# Side-chain swaps in a minibinder against a bacterial SnoaL-like protein

The target was a bacterial SnoaL-like domain-containing protein, possibly one domain of a longer chain. Its site combined a loop and adjoining strand, a helix bearing polar, basic and aromatic side chains, and a largely nonpolar stretch near the C-terminus.

Target sequence: MSQIDYVAFAQRFVAAIQAGDAEAVRAFYASDAKIWHNIDHIEQTVDQNLKSLAWFVRTLPDRTYRVQRIAPLPDGFLQQHVLEATLPNGERWAMDACVVVRVENGKITRLDEYLDSAKTAQLVAATR

Starting minibinder, 86 residues: GALEILEKVRKTPIKNKIQAALRATKQVKGLTEDEEVNDRLVFFIFELVNLKDKPDYTDEEVEEIFEKFKSLVYFYEEMKRLREAQ

Predicted starting complex, target first:
Amino acid sequence: MSQIDYVAFAQRFVAAIQAGDAEAVRAFYASDAKIWHNIDHIEQTVDQNLKSLAWFVRTLPDRTYRVQRIAPLPDGFLQQHVLEATLPNGERWAMDACVVVRVENGKITRLDEYLDSAKTAQLVAATR
Amino acid sequence: GALEILEKVRKTPIKNKIQAALRATKQVKGLTEDEEVNDRLVFFIFELVNLKDKPDYTDEEVEEIFEKFKSLVYFYEEMKRLREAQ
């Protein structure tokens, strides 16, 4: 395993996230990986991030990741996607996101997610 | 613990209180194993982000959201007590 196909890696990773399979997702991460989001600029551990995924699974059960692009990088990949779902109030919702992922020794060590904060406001309004 | 985290946010000047509450909410989320506590904390993070991004938020809105944070910390403490009593 001397070369990582980062596009294939990214496709398997987003499939695990789409499935909401927390243990499958955990297996992609190094134990000390950091996950960061532009909306609050706070680094999370893997466990903290998986707790957030669990909330999305319970709150938006029809969530679907529409991948627009995956671009390999020398040390990982970039993915642009739209997260689509039906909000608790019945409205359709779509949030653009870009993730930049660093992979070392076949595991994610860093994930930076840039997401559309206006769409998080819509999510809060519909979940009240 | 979470009560010490709460006190730190309470003492934070109002101009910094939203960001302090964001950091504190994530810290309390890291402490809980209860799904309902977790889900309320995750939702509250989004509420804090929305207030932070509102261009004309008032001191009253910041104090109101701090009261919500306080209620969430007490909810966490109560759920922790109930779980430990089992």

All structures and binding outcomes here were computed, and none was checked by experiment.

In the starting model, binder helix 2 ran past target Asp40, Ile42 and Gln48, and the following loop met target Lys51. Binder helix 3 lay across the target's Trp55 and C-terminal stretch. Each design was built from, and compared with, the best one so far, called the working design.

## The connecting loop and its flanking helices

In the T32D variant, the binder's predicted hold on the target was far weaker. Binder Thr32 had hydrogen-bonded to target Lys51 through its backbone, and the variant could not be placed reliably. Aspartate has the same backbone atoms, so that bond alone did not explain the loss.

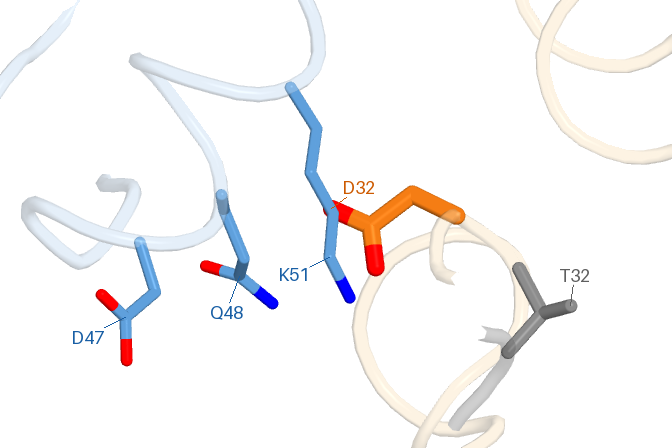
T32D overlaid on the earlier pose near target Asp47, Gln48 and Lys51, with the old side chain gray, the new one orange and target residues blue. Each close-up shows one of several predicted models, with close polar atoms joined by dashes; the description keeps to bonds found in a majority of the models.

N38W/V49L/N50L left the modelled hold far looser than the working design's. On binder helix 3, Asn38 had bonded to the backbone of target Lys51, Val49 had rested on target Ile39, and Asn50 on target Ala121 and Val124. No dependable complex emerged. The bulky tryptophan may have been hard to fit, but its effect was not isolated.

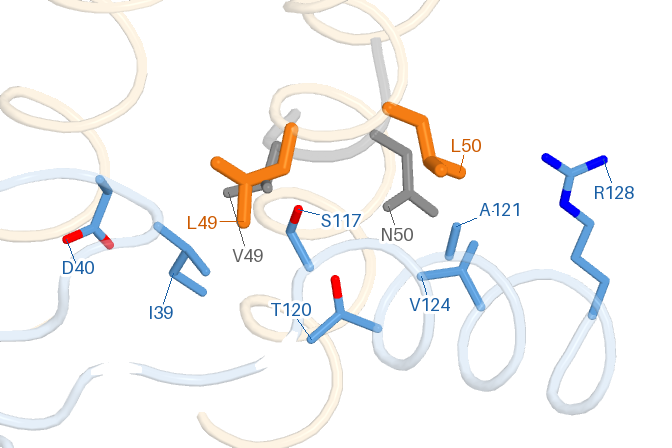
N50L and V49L overlaid on the earlier pose, with target Ile39, Ala121 and Val124.

The Q19L/N50I/D53Q variant was predicted to engage the target less strongly than the working design did. Leucine at binder position 19, in helix 2, could not make glutamine's hydrogen bond to the target Asp40 backbone. On helix 3, Ile50 kept the old packing and Gln53 only grazed the target, while binder Lys52 lost its bond to the target Ile39 backbone. Losing these bonds to the target loop plausibly caused the drop.

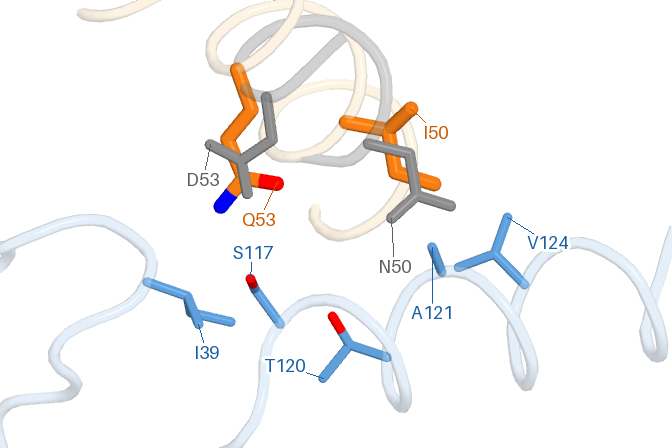
N50I and D53Q with target Ile39, Ser117, Ala121 and Val124.

With V42Y, the computed hold was much weaker. Binder Val42, in helix 3, had sat against target Trp55, and the tyrosine variant had no trustworthy binding pose. A space suited to compact valine probably could not take a phenol ring.

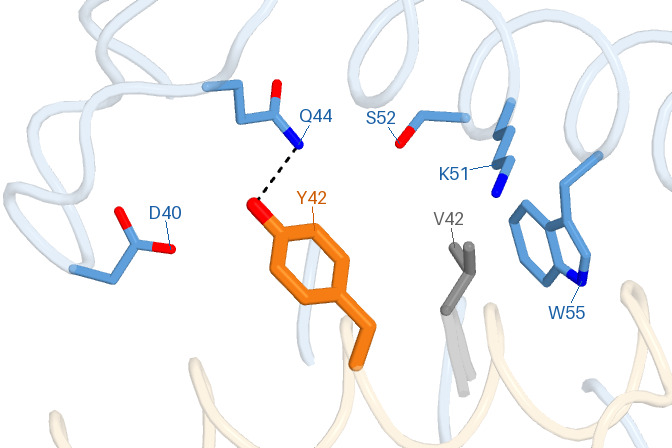
V42Y with target Lys51, Ser52 and Trp55.

T32S left the predicted hold far looser, with no reliable pose in which to look for the binder loop's bond to target Lys51. Serine keeps threonine's hydroxyl but lacks its methyl group. Together with T32D, this suggested that threonine's branched side chain helped shape the loop.

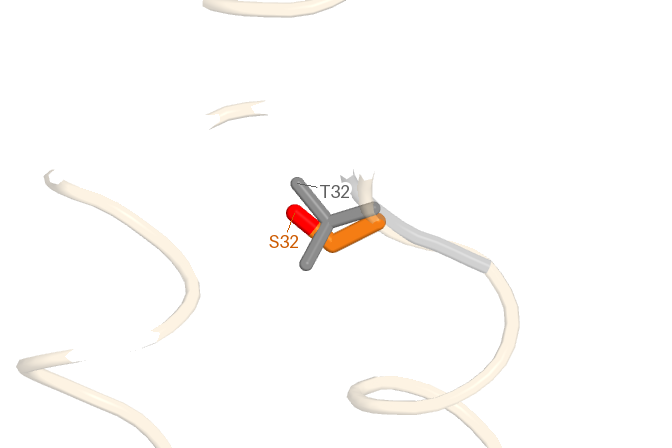
T32S overlaid on the earlier pose, with no target residue near enough to draw.

The F46A variant engaged the target far less strongly in the prediction and could not be positioned with confidence. From helix 3, binder Phe46 had reached target Ile39, Trp55, Phe56, Thr120 and Val124, joining separate parts of the site. Trimming it to a methyl group likely emptied the hydrophobic center of the interface.

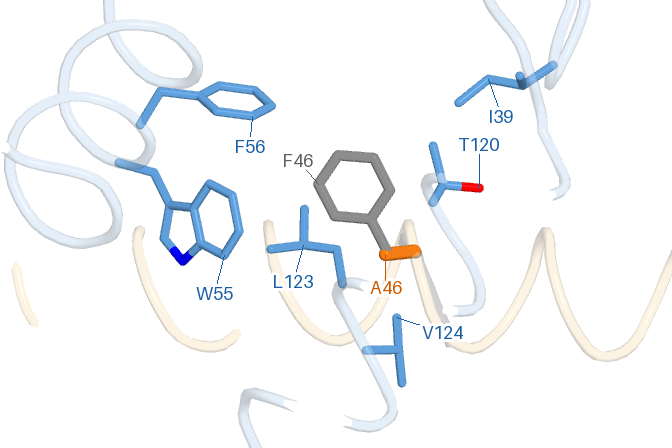
F46A overlaid on the earlier pose among target Ile39, Trp55, Phe56, Thr120 and Val124.

In the G30E/T32D/D39L variant, the expected hold was far weaker and the binding pose uncertain. Binder Gly30, in helix 2, had only skimmed the target, whereas binder Asp39, in helix 3, had contacted target Trp55 and formed a salt bridge with target Arg58. Leucine cannot supply that charge, but T32D had been very damaging alone, so the other swaps could not be judged.

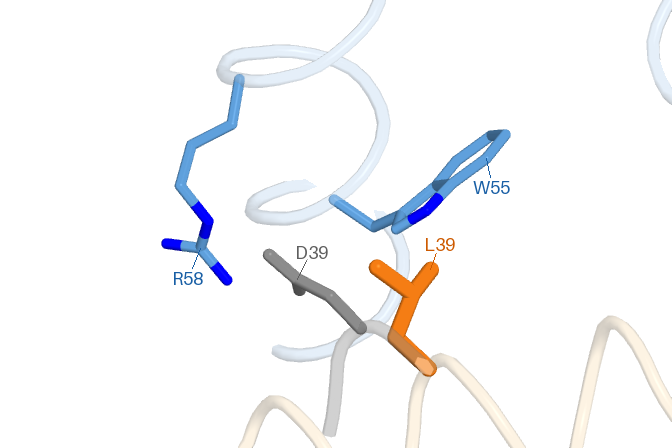
D39L overlaid on the earlier pose beside target Trp55 and Arg58.

## Around target Gln48 and Trp55

K26N left the predicted hold far tighter and became the working design. Binder Lys26, in helix 2, had formed a salt bridge with target Asp40 and lain against target Ile42 and Gln44. Asparagine gave up the bridge, kept the Ile42 contact and hydrogen-bonded to target Gln48, while binder Leu22 also reached Ile42. The shorter side chain may have let the helix seat better, outweighing an ion pair.

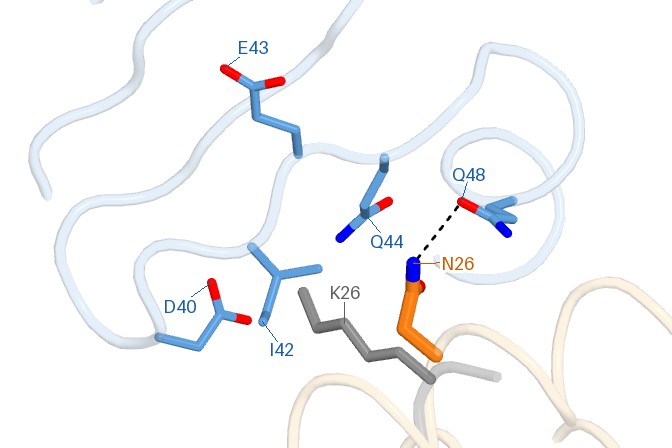
K26N with target Asp40, Ile42, Gln44 and Gln48.

The L22W/N38Q/V49Y variant was computed to engage the target far less strongly than this new working design. Binder Leu22 had touched target Asp40 and Ile42, binder Asn38 had met target Lys51, and binder Val49 had touched target Ile39. No credible pose remained. Two large aromatics beside the same target loop may have crowded it.

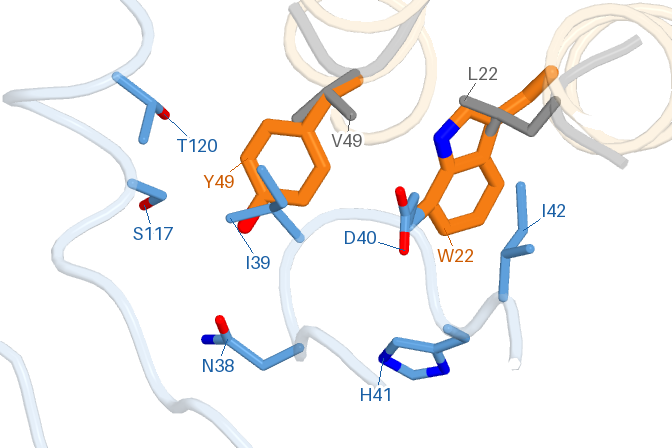
L22W and V49Y around target Ile39, Asp40 and Ile42.

In the N38E/D39I/V42R variant, the modelled hold was much weaker, again without a settled pose. These helix 3 swaps replaced the amide bonded to target Lys51, removed the acid paired with target Arg58, and put a long, charged side chain where valine had met target Trp55. Any of them could have contributed.

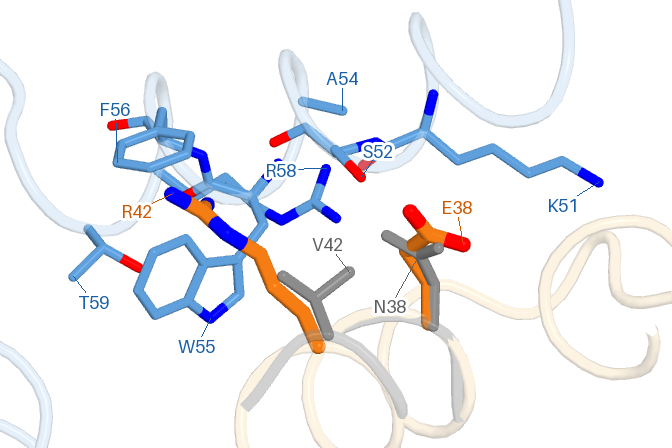
V42R and N38E overlaid on the earlier pose, with target Lys51, Trp55 and Arg58.

G30Q left the predicted hold about as it was and was not kept. Binder Gln30 retained glycine's backbone bond to target Lys51 and added hydrogen bonds to target Thr45 and Gln48. Meanwhile, binder Asn26 moved its side-chain bond from target Gln48 to Gln44 and came off target Ile42, so gains and losses may have cancelled.

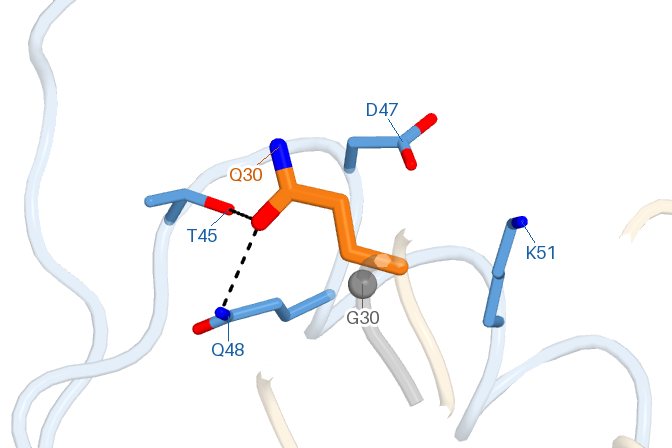
G30Q with target Thr45, Asp47, Gln48 and Lys51.

The F43L variant was expected to engage the target about as strongly as the working design, which stayed in place. Binder Phe43, in helix 3, had covered target Val124, Thr127 and Arg128, while leucine reached only Val124. The ring's outer contacts apparently added little.

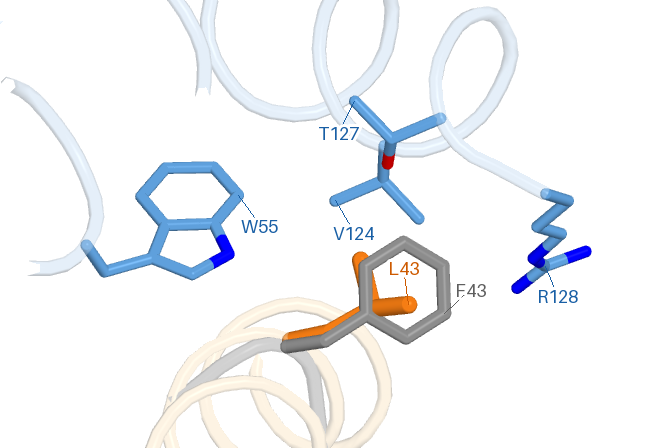
F43L with target Trp55, Val124, Thr127 and Arg128.

In the N26E/K29L/N50V variant, the predicted hold was stronger, and all three swaps were carried forward. Binder Glu26 hydrogen-bonded to target Gln44, though it sat near the like charge of target Asp40. Binder Leu29, also in helix 2, lost lysine's hydrogen bonds to target Gln48 and Ser52 but still lay against Gln48 and Lys51. Binder Val50 touched target Val124 as well as Ala121, a reasonable match of nonpolar surfaces, and binder Glu33 gained a salt bridge to target Lys51. No single swap could be credited.

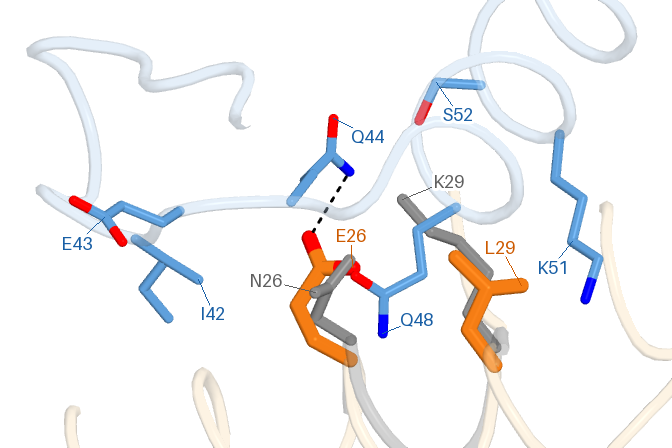
N26E and K29L with target Ile42, Gln44, Gln48, Lys51 and Ser52.

## The target's Asp40 loop and Lys51 helix

Q19D/E26L/V42Q left the computed hold looser than the working design's. Binder Asp19 made no lasting contact where glutamine had bonded to the target Asp40 backbone, and binder Leu26 could not hydrogen-bond to target Gln44. Binder Gln42 kept valine's neighbors, target Ser52 and Trp55, but binder Phe46 and Lys52 lost contact with target Ile39. Poorer attachment to that loop may have outweighed the contacts gained elsewhere.

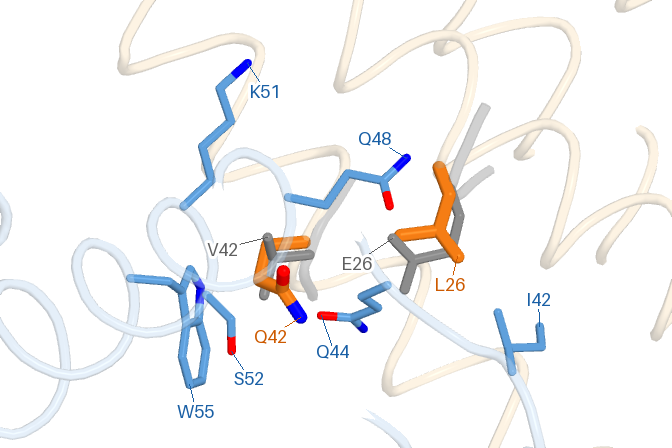
E26L and V42Q with target Ile42, Gln44, Gln48, Ser52 and Trp55.

The Q19R variant engaged the target about as strongly in the model and was not adopted. Binder Arg19 bonded to the target Asp40 backbone just as glutamine had. Both are long hydrogen-bond donors, and the added charge brought no evident benefit.

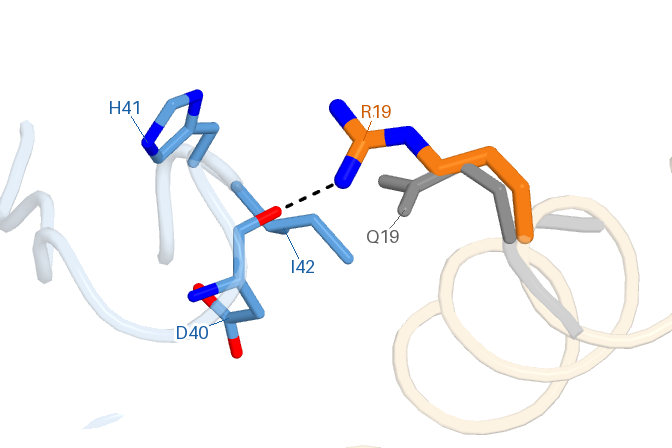
Q19R with target Asp40, His41 and Ile42.

With D39T/V42N/K52F, the binder's predicted hold was far weaker. Binder Thr39 made a hydrogen bond to target Arg58 in place of the salt bridge. Binder Asn42 bonded to target Ser52 but set a polar amide against target Trp55, and binder Phe52 lost lysine's bond to target Ile39 without finding another partner. The new hydrogen bonds seemed a poor trade for charge pairing and nonpolar packing.

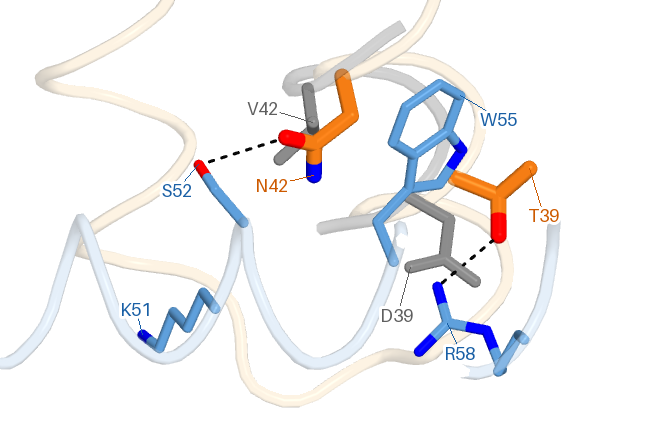
V42N and D39T with target Lys51, Ser52, Trp55 and Arg58.

L29E/E33T/D53I left the expected hold much looser, and the complex could not be modelled reliably. Binder Leu29 had rested on target Gln48 and Lys51, and Glu33 in the binder loop had paired with that lysine. Binder Asp53 had scarcely reached target Ser117. Disruption around the target lysine was a plausible cause, though unproven.

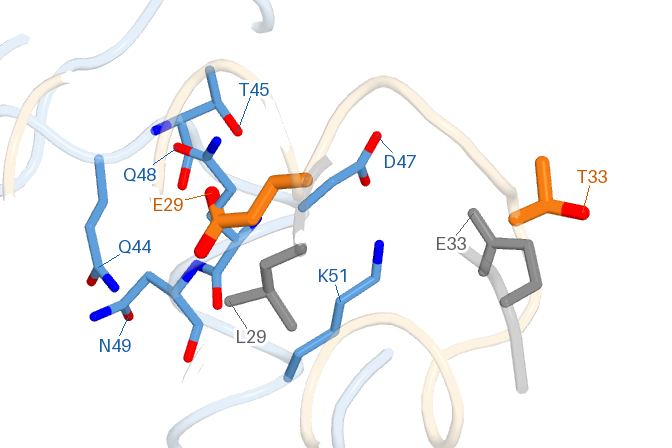
L29E and E33T overlaid on the earlier pose near target Asp47, Gln48 and Lys51.

The G30D/N38Q/D53N variant was predicted to engage the target more strongly and became the working design. Binder Asp30 hydrogen-bonded to target Gln48, which glycine had only brushed, and binder Gln38 stayed against target Lys51. Binder Asn53 leaned on target Ser117 and bonded to the target Ile39 backbone, perhaps because its amide offered a donor that aspartate lacked. The gain belonged to the set, and came even though binder Phe46 lost contact with target Ile39 and Thr120.

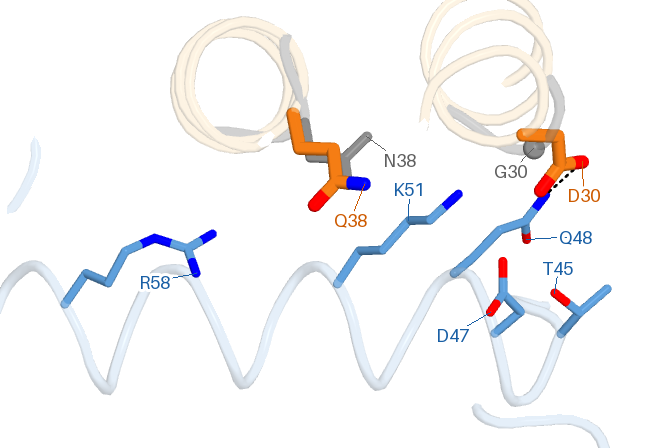
G30D and N38Q with target Thr45, Gln48, Lys51 and Arg58.

In the Q19M/D30S/N53M variant, the modelled hold was essentially unchanged, and the swaps were not retained. Binder Ser30 preserved the hydrogen bond to target Gln48, while the methionines gave up the bonds to the target Asp40 and Ile39 backbones. The contacts did not explain why this cost so little, but it argued against either bond being indispensable.

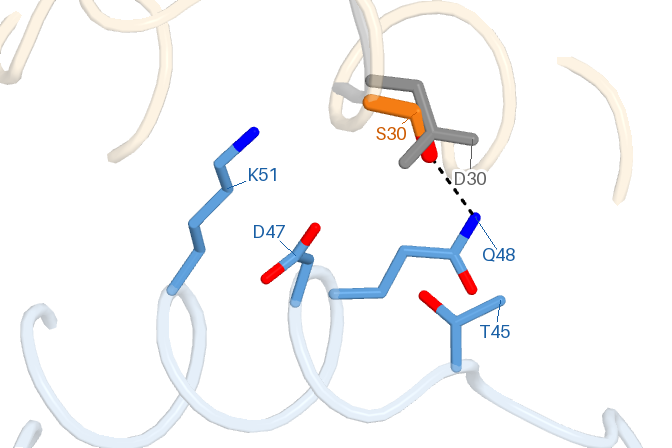
D30S with target Thr45, Asp47, Gln48 and Lys51.

## The whole interface

The best design of the series carried K26E/K29L/G30D/N38Q/N50V/D53N relative to the start. Its predicted binding was far stronger, and its interface was modelled with confidence.

Final sequence: GALEILEKVRKTPIKNKIQAALRATEQVLDLTEDEEVQDRLVFFIFELVVLKNKPDYTDEEVEEIFEKFKSLVYFYEEMKRLREAQ

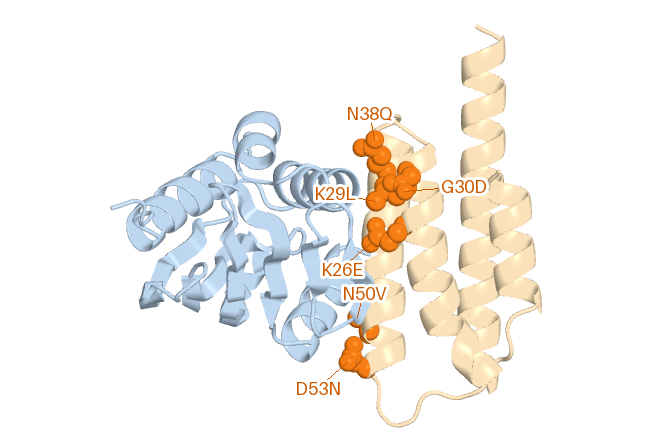
The final complex, with the target pale blue, the binder pale orange and side chains that differ from the start as orange spheres.

The predictions favored a nonpolar center on binder helix 3, with a large ring at position 46 against target Trp55 and Phe56, and compact valine at 42. Binder position 43 accepted leucine or phenylalanine, and valine at 50 suited target Ala121 and Val124 as part of a group. The binder loop did best with threonine at 32.

Around that center, the models preferred asparagine to lysine at binder position 26, facing target Gln44 and Gln48, and glutamate served there alongside Leu29 and Val50. The best design also kept binder Glu33 opposite target Lys51, and binder Glu35 and Asp39 opposite target Arg58, although none of these acids was tested alone. Binder positions 19, 30 and 53 offered hydrogen bonds but tolerated several side chains.

The clearest things to avoid, by prediction, were cutting binder Phe46 to alanine, replacing Thr32 with serine or aspartate, and putting tyrosine at 42. Grouped swaps gave more tentative warnings against polar residues at binder position 42, loss of the acids at 33 and 39, and large aromatics at 22, 38, 49 and 52.